Student: How does a nanobody grip a surface that mixes greasy side chains, charges of both signs and exposed backbone? That is the problem on this response regulator receiver domain protein from Candidatus Kentron.

Target: MNNGERILVVDDDEGIVKEFKRALESEDYQVESAYSGEEAWEKYRQQQPVVVLTDYRMGGMSGIELAERIDKADPFTMVILATAFGDEENAVEAIHRHVFDYLRKPVDIDILIDTVKRAVTRANIYAKGKYAKGKNSSSG

Starting nanobody: QVQLQESGGGLVQAGGSLRLSCAVSGITFSDARMYWYRQAPGKQRELVAIIFMSGNAIYADSAKGRFTISRDNTKNTVYLQMDNLKPEDTAVYYCNADYFGVEYWGQGTQVTVSS

The predicted pose of the binder on its target:
């Protein structure tokens, strides 16, 4: 049962944003839209969504850079990366560190919905203080 | 008590195949991001593959094209299918789970590839 959690959808393709927003709103999420990494960062700071679903390659700030900024600002926000490109050599470490889950385009809508639900659940668990995001992997 | 138990290792001829399994208990498996690592004698442990909760996977360069990671959430098990094995694949293979930022490790299974 969803509690109307706020999701930010980020993609420079308006058609993709519309499709994802429609699917997630049908599941009773509050969905905000951004069409660049820079716009997404500003809306993130203003609206504090619990989940950010972002494209990787956008003009300007990439989805990976956005994920890094969000992770540093609030480790309880879950970032999902959707990408058409598989440049895994350049992104594997960043995806491992900053991204909750990784989706290949074209994205199956059922998989999208399941992934967002899992991210929301994990964000809610973090907010209740049961687990600390990333602490064990960063201890040296 | 969280447990990760690898199996499926052994001795195999070069060019052959093995399928490793890692059975996981003590956590909600579908919420864990799963990894395979390996460590050859005298070498540092290295990443082989990652499979996310969505089922999407990424691979280290050494594994691309020859190894396939998969998961079965109904059996709480992650697999590594290793094809076209080479002597340099000889190592102890470790299963690793990242569950809400906490890592759990298996004890490893030996894979030995002979010419």
């Amino acid at each position: 049962m969803n509690n109307g959690e706020r999701i930010l959808v980020v993609d420079d393709d308006e058609g993709i944003v519309k499709e994802f927003k429609r699917a997630l709103e049908s599941e009773d999420y509050q969905v905000e839209s951004a069409y660049s990494g820079e716009e997404a960062w500003e809306k993130y700071r203003q609206q504090q969504p619990v989940v950010v679903l972002t494209d990787y390659r956008m003009g300007g700030m990439s989805g990976i850079e956005l994920a890094e900024r969000i992770d540093k600002a609030d480790p309880f926000t879950m970032v999902i990366l959707a990408t058409a490109f598989g440049d895994e050599e350049n992104a594997v470490e960043a995806i491992h560190r900053h991204v909750f889950d990784y989706l290949r385009k074209p994205v199956d809508i059922d998989i999208l919905i399941d992934t967002v639900k899992r991210a929301v659940t994990r964000a809610n668990i973090y907010a209740k203080g049961k687990y600390a995001k990333g602490k064990n992997s960063s201890s040296g | 008590q969280v447990q990760l138990q690898e199996s499926g290792g052994g001795l195999v001829q070069a060019g052959g195949s093995l399928r490793l399994s890692c059975a996981v208990s003590g956590i909600t498996f579908s919420d864990a991001r799963m990894y395979w690592y390996r460590q050859a004698p005298g070498k540092q442990r290295e990443l082989v593959a990652i499979i996310f909760m969505s089922g999407n996977a990424i691979y280290a360069d050494s594994a691309k094209g020859r190894f396939t990671i998969s998961r079965d959430n109904t059996k709480n098990t992650v697999y590594l299918q290793m094809d076209n094995l080479k002597p340099e694949d000889t190592a102890v293979y470790y299963c690793n789970a990242d569950y809400f930022g906490v890592e759990y490790w298996g004890q490893g299974t030996q894979v030995t590839v002979s010419s």

Tutor: Each patch needs a chemically suitable partner. Every structure and outcome we discuss is computed, with nothing measured. Numbering runs sequentially along each chain, without an antibody scheme. Swaps are in the binder, and each candidate is compared with the template, the best design so far.

Student: What does I58Y do in CDR2?

Tutor: Predicted binding is reduced. Ile58 rests against the target's Glu88, Val92 and Tyr102. Tyrosine keeps Val92 but moves to Glu89 and Glu93, hydrogen bonding to the latter. The binder shifts and its Ser54 loses a bond to the target's backbone, so the ring may be too bulky.

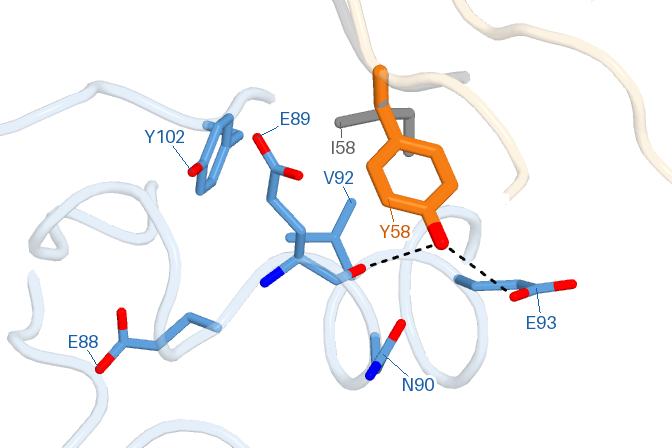
Swap I58Y near target Val92, Glu93 and Tyr102, with the old side chain gray, the new one orange and target residues blue. Throughout, dashed lines are the polar contacts of just the one model drawn; the text counts only contacts that most of the models share.

Student: And M53I, in the same loop?

Tutor: It scores below the template. Both side chains lie against the target's Phe100 and Arg118, so the contacts don't explain the drop.

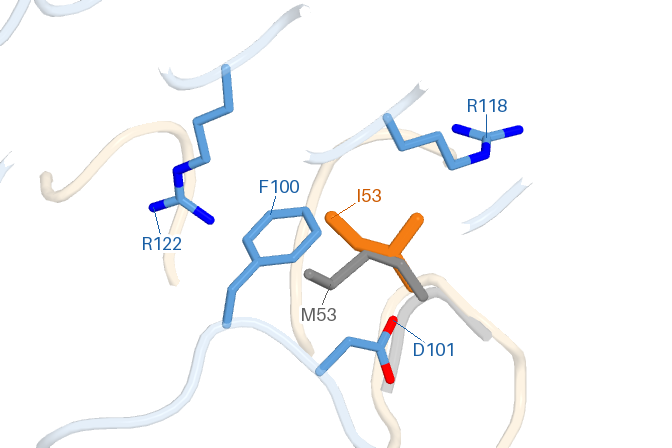
Swap M53I beside target Phe100 and Arg118.

Student: What about N56W, also in CDR2?

Tutor: That candidate is less likely to bind, by the model. Asn56 touches the target's Tyr102 and hydrogen bonds to its backbone. Tryptophan drops the bond and spreads onto target Glu88 and Arg104. The binder moves and loses packing elsewhere, perhaps to accommodate the large ring.

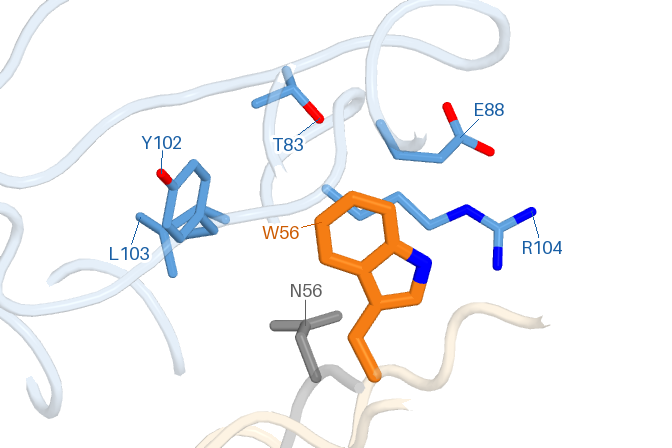
Swap N56W with target Glu88, Tyr102 and Arg104.

Student: In CDR1, how does R33N fare?

Tutor: It is predicted to be deleterious. Arg33 hydrogen bonds to the backbone of target Val99, while asparagine bonds to that of Phe100. The binder repositions and loses its salt bridge to target Arg118, suggesting that arginine's reach matters.

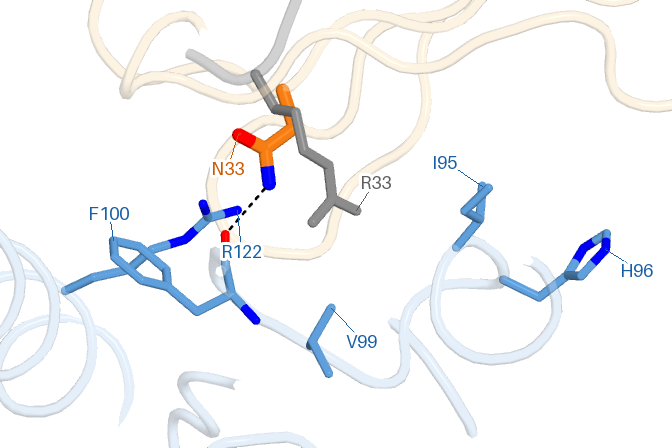
Swap R33N near target Val99 and Phe100.

Student: What happens with N56K?

Tutor: Predicted binding is sharply reduced. Asparagine's hold on target Tyr102 gives way to a complex the model cannot place reliably. A long cation may be unwelcome near target Arg104, but that is conjecture.

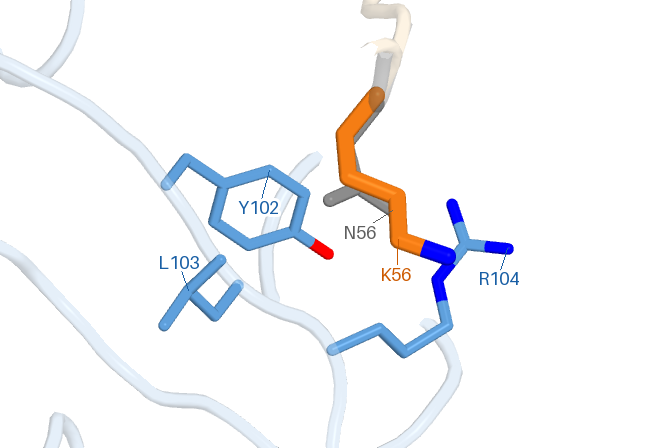
Swap N56K near target Tyr102 and Arg104.

Student: And D31E in CDR1?

Tutor: Predicted binding is improved, making this the template. Asp31 forms a salt bridge with target Arg118. Glutamate keeps it, packs against that arginine, and adds a salt bridge and a backbone hydrogen bond to Arg122. The extra methylene apparently lets one acid serve both arginines.

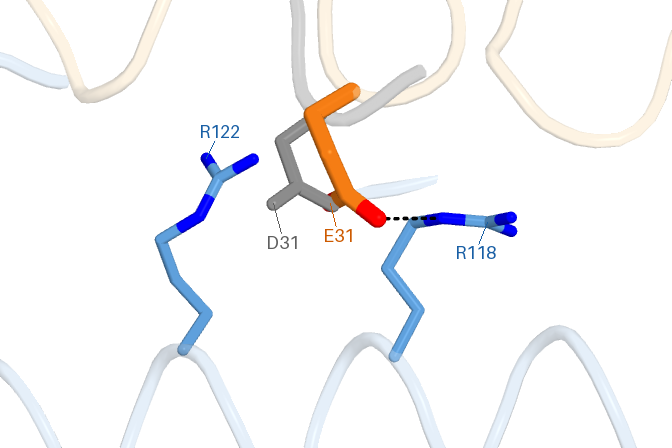
Swap D31E with target Arg118 and Arg122.

Student: What about R33F with Y35M, both in CDR1?

Tutor: The pair scores far below the template. Arg33 now bonds to the backbone of target His96, Val99 and Phe100, whereas phenylalanine has no donors and merely leans on Phe100. Methionine touches target His96, as tyrosine does. The binder's Glu31 also loses target Arg118. The missing bonds are a plausible cause, though the swaps aren't separated.

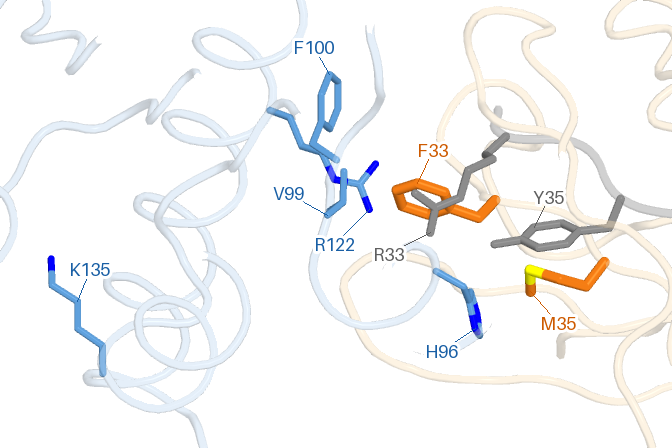
Swaps R33F and Y35M near target His96, Val99 and Phe100.

Student: Does V102K in CDR3 matter?

Tutor: It is predicted to be about neutral, and the template stays. Neither valine nor lysine makes lasting contact with the target.

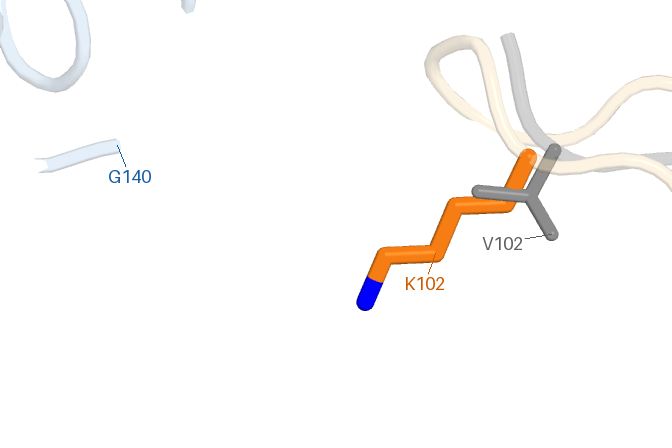
Swap V102K, shown with target Gly140.

Student: How about N56A together with D98S in CDR3?

Tutor: This candidate is more likely to bind, by the model, and both swaps carry forward. Alanine still touches target Tyr102 but gives up the backbone bond, so that bond seems dispensable. Binder position 98 has no steady contact before or after. The contacts don't explain the gain, and neither swap can be credited alone.

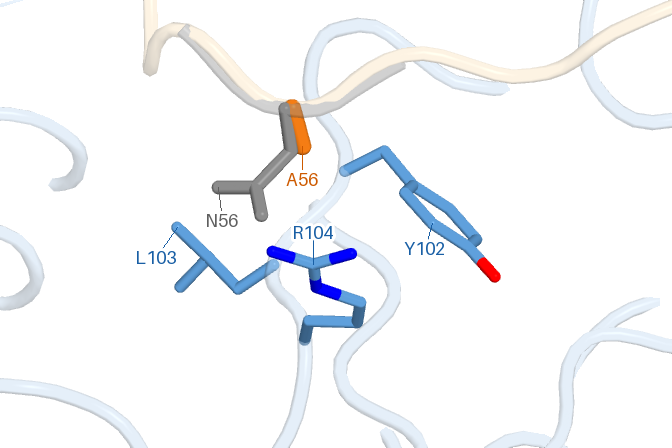
Swap N56A beside target Tyr102.

Student: What does R33I do?

Tutor: It scores below the new template. Isoleucine only grazes target Val99 and Phe100, replacing arginine's backbone bonds, and the binder's Glu31 loses target Arg118. A nonpolar side chain presumably leaves those backbone groups unsatisfied.

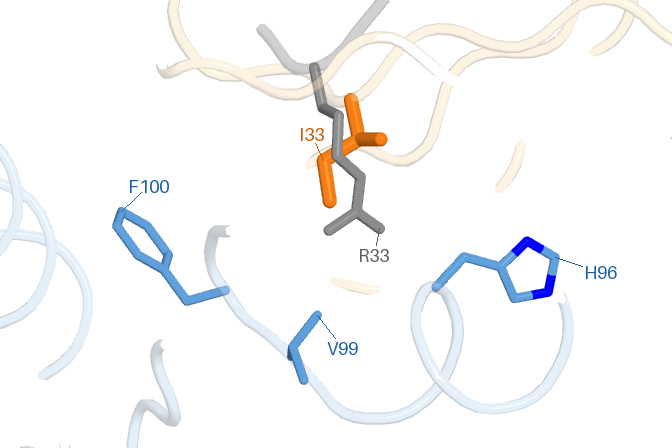
Swap R33I near target His96, Val99 and Phe100.

Student: And S54H in CDR2 with G101W in CDR3?

Tutor: Together they are predicted to be strongly deleterious. Ser54 hydrogen bonds to target Asp101 and the backbone of Tyr102; histidine abandons these for Ile111, Asp114 and Thr115. Tryptophan trades glycine's backbone bond to target Tyr126 for packing on Phe76, Met78, Arg122 and Tyr126. Losing serine's network may outweigh the added surface, but either swap could be responsible.

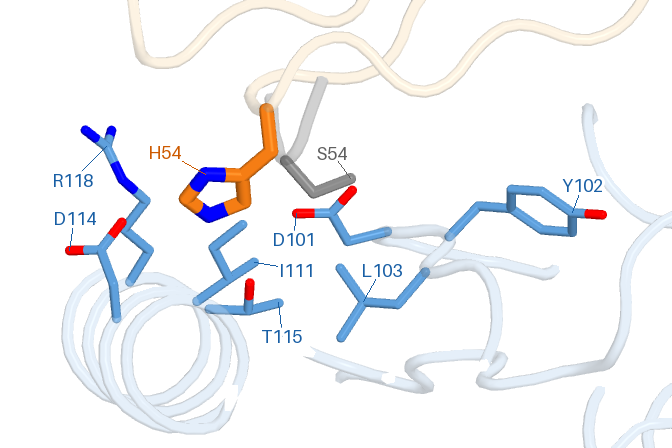
Swap S54H with target Asp101, Tyr102, Asp114 and Thr115.

Student: What about G101R?

Tutor: It is predicted to be beneficial and joins the template. In place of glycine's bond to target Tyr126, arginine lies along Pro75, Phe76, Tyr126 and Gly140 and hydrogen bonds to the Pro75 backbone. Its long stem and polar tip seem to suit rings bordered by exposed backbone.

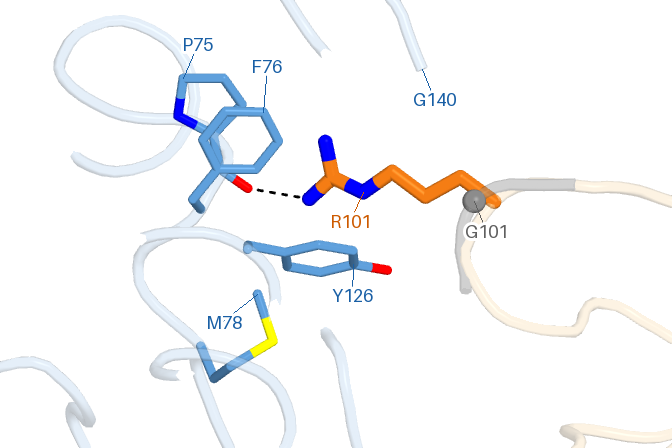
Swap G101R with target Pro75, Phe76, Tyr126 and Gly140.

Student: How do M53E and R101M fare together?

Tutor: The candidate is much less likely to bind, by the model. Met53 rests on target Phe100, Asp101 and Arg118; glutamate loses that packing and puts a negative charge beside Asp101. Methionine at binder position 101 keeps target Phe76 and Tyr126 but loses the Pro75 bond. Repulsion and the lost bond could both contribute.

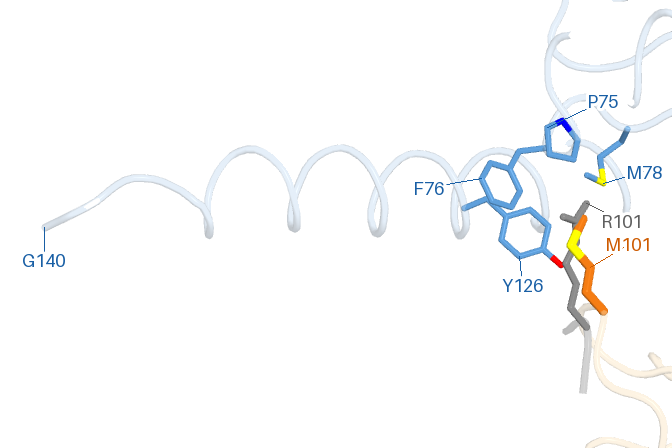
Swap R101M near target Pro75, Phe76 and Tyr126.

Student: And S30E with R33D in CDR1?

Tutor: Predicted binding is greatly reduced. Ser30 brushes target Arg118, while glutamate finds no steady partner. Aspartate hardly reaches target Val99 and Phe100 and cannot donate arginine's hydrogen bonds. The binder shifts and its Glu31 loses target Arg118. This fits the other replacements of Arg33, though S30E may share the blame.

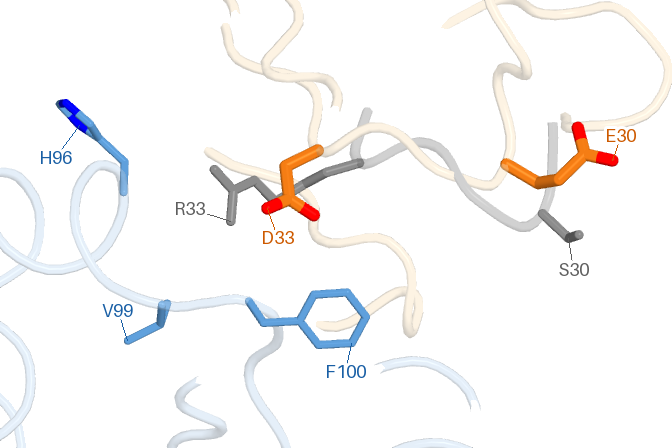
Swaps S30E and R33D near target His96, Val99 and Phe100.

Student: What if R33I is combined with R101N?

Tutor: That scores far below the template. Isoleucine again forfeits the backbone bonds, and asparagine leaves the target's Pro75 patch for Lys133 as the binder moves. R33I alone does less predicted harm on an earlier template, hinting that R101N adds to the cost.

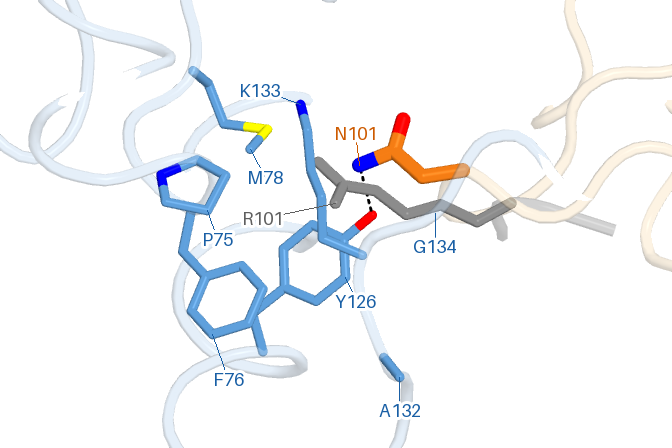
Swap R101N with target Pro75, Phe76, Tyr126 and Lys133.

Student: What about S54M?

Tutor: The swap is predicted to be highly deleterious, and no reliable binding arrangement emerges. Methionine is larger than serine and lacks its hydroxyl, so it probably cannot fit against target Asp101 and Tyr102 or maintain the hydrogen bonds.

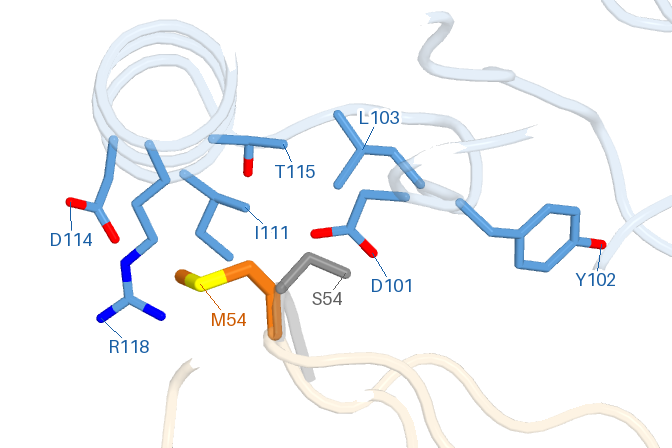
Swap S54M near target Asp101 and Tyr102.

Student: And S30N with F52N in CDR2?

Tutor: Predicted binding is markedly reduced. Asn30 turns serine's glancing touch on target Arg118 into a backbone hydrogen bond. Phe52 covers target Ile95, Asp101 and Tyr102; asparagine loses Ile95 and bonds to the other two. The binder shifts and its Ser54 lets go of target Asp101. New polar bonds may be poor compensation for the ring, although neither swap is isolated.

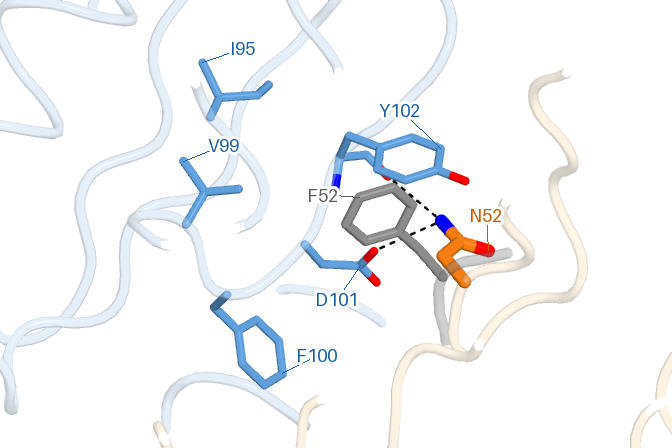
Swap F52N with target Ile95, Asp101 and Tyr102.

Student: Which design comes out best overall?

Tutor: The one carrying D31E, N56A, D98S and G101R. It scores far above the start, with a confidently predicted interface.

Final nanobody: QVQLQESGGGLVQAGGSLRLSCAVSGITFSEARMYWYRQAPGKQRELVAIIFMSGAAIYADSAKGRFTISRDNTKNTVYLQMDNLKPEDTAVYYCNASYFRVEYWGQGTQVTVSS

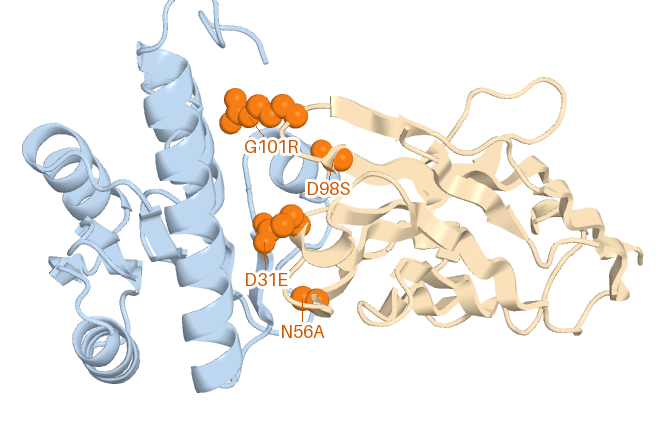
The whole final complex, with the target pale blue, the binder pale orange and side chains that differ from the start as orange spheres.

Student: So what does this target want from a binder?

Tutor: The predictions favor long, charged side chains at three binder positions: glutamate at 31 to span target Arg118 and Arg122, arginine at 33 to bond to the backbone of target His96, Val99 and Phe100, and arginine at 101 for the target's Pro75, Phe76 and Tyr126 patch.

In CDR2, they favor a small hydroxyl at 54 for target Asp101 and Tyr102, surrounded by nonpolar packing from the binder's Phe52, Met53 and Ile58, with alanine acceptable at 56. The binder's Tyr35 on target His96, and its Phe100 on target Arg122, Ile125 and Tyr126, extend the modelled interface.

They argue against replacing Arg33, against bulky residues at binder positions 54, 56 and 58, and, less directly, against an acid facing target Asp101. New contacts often fail to help when they come with a shifted binder and the loss of established ones.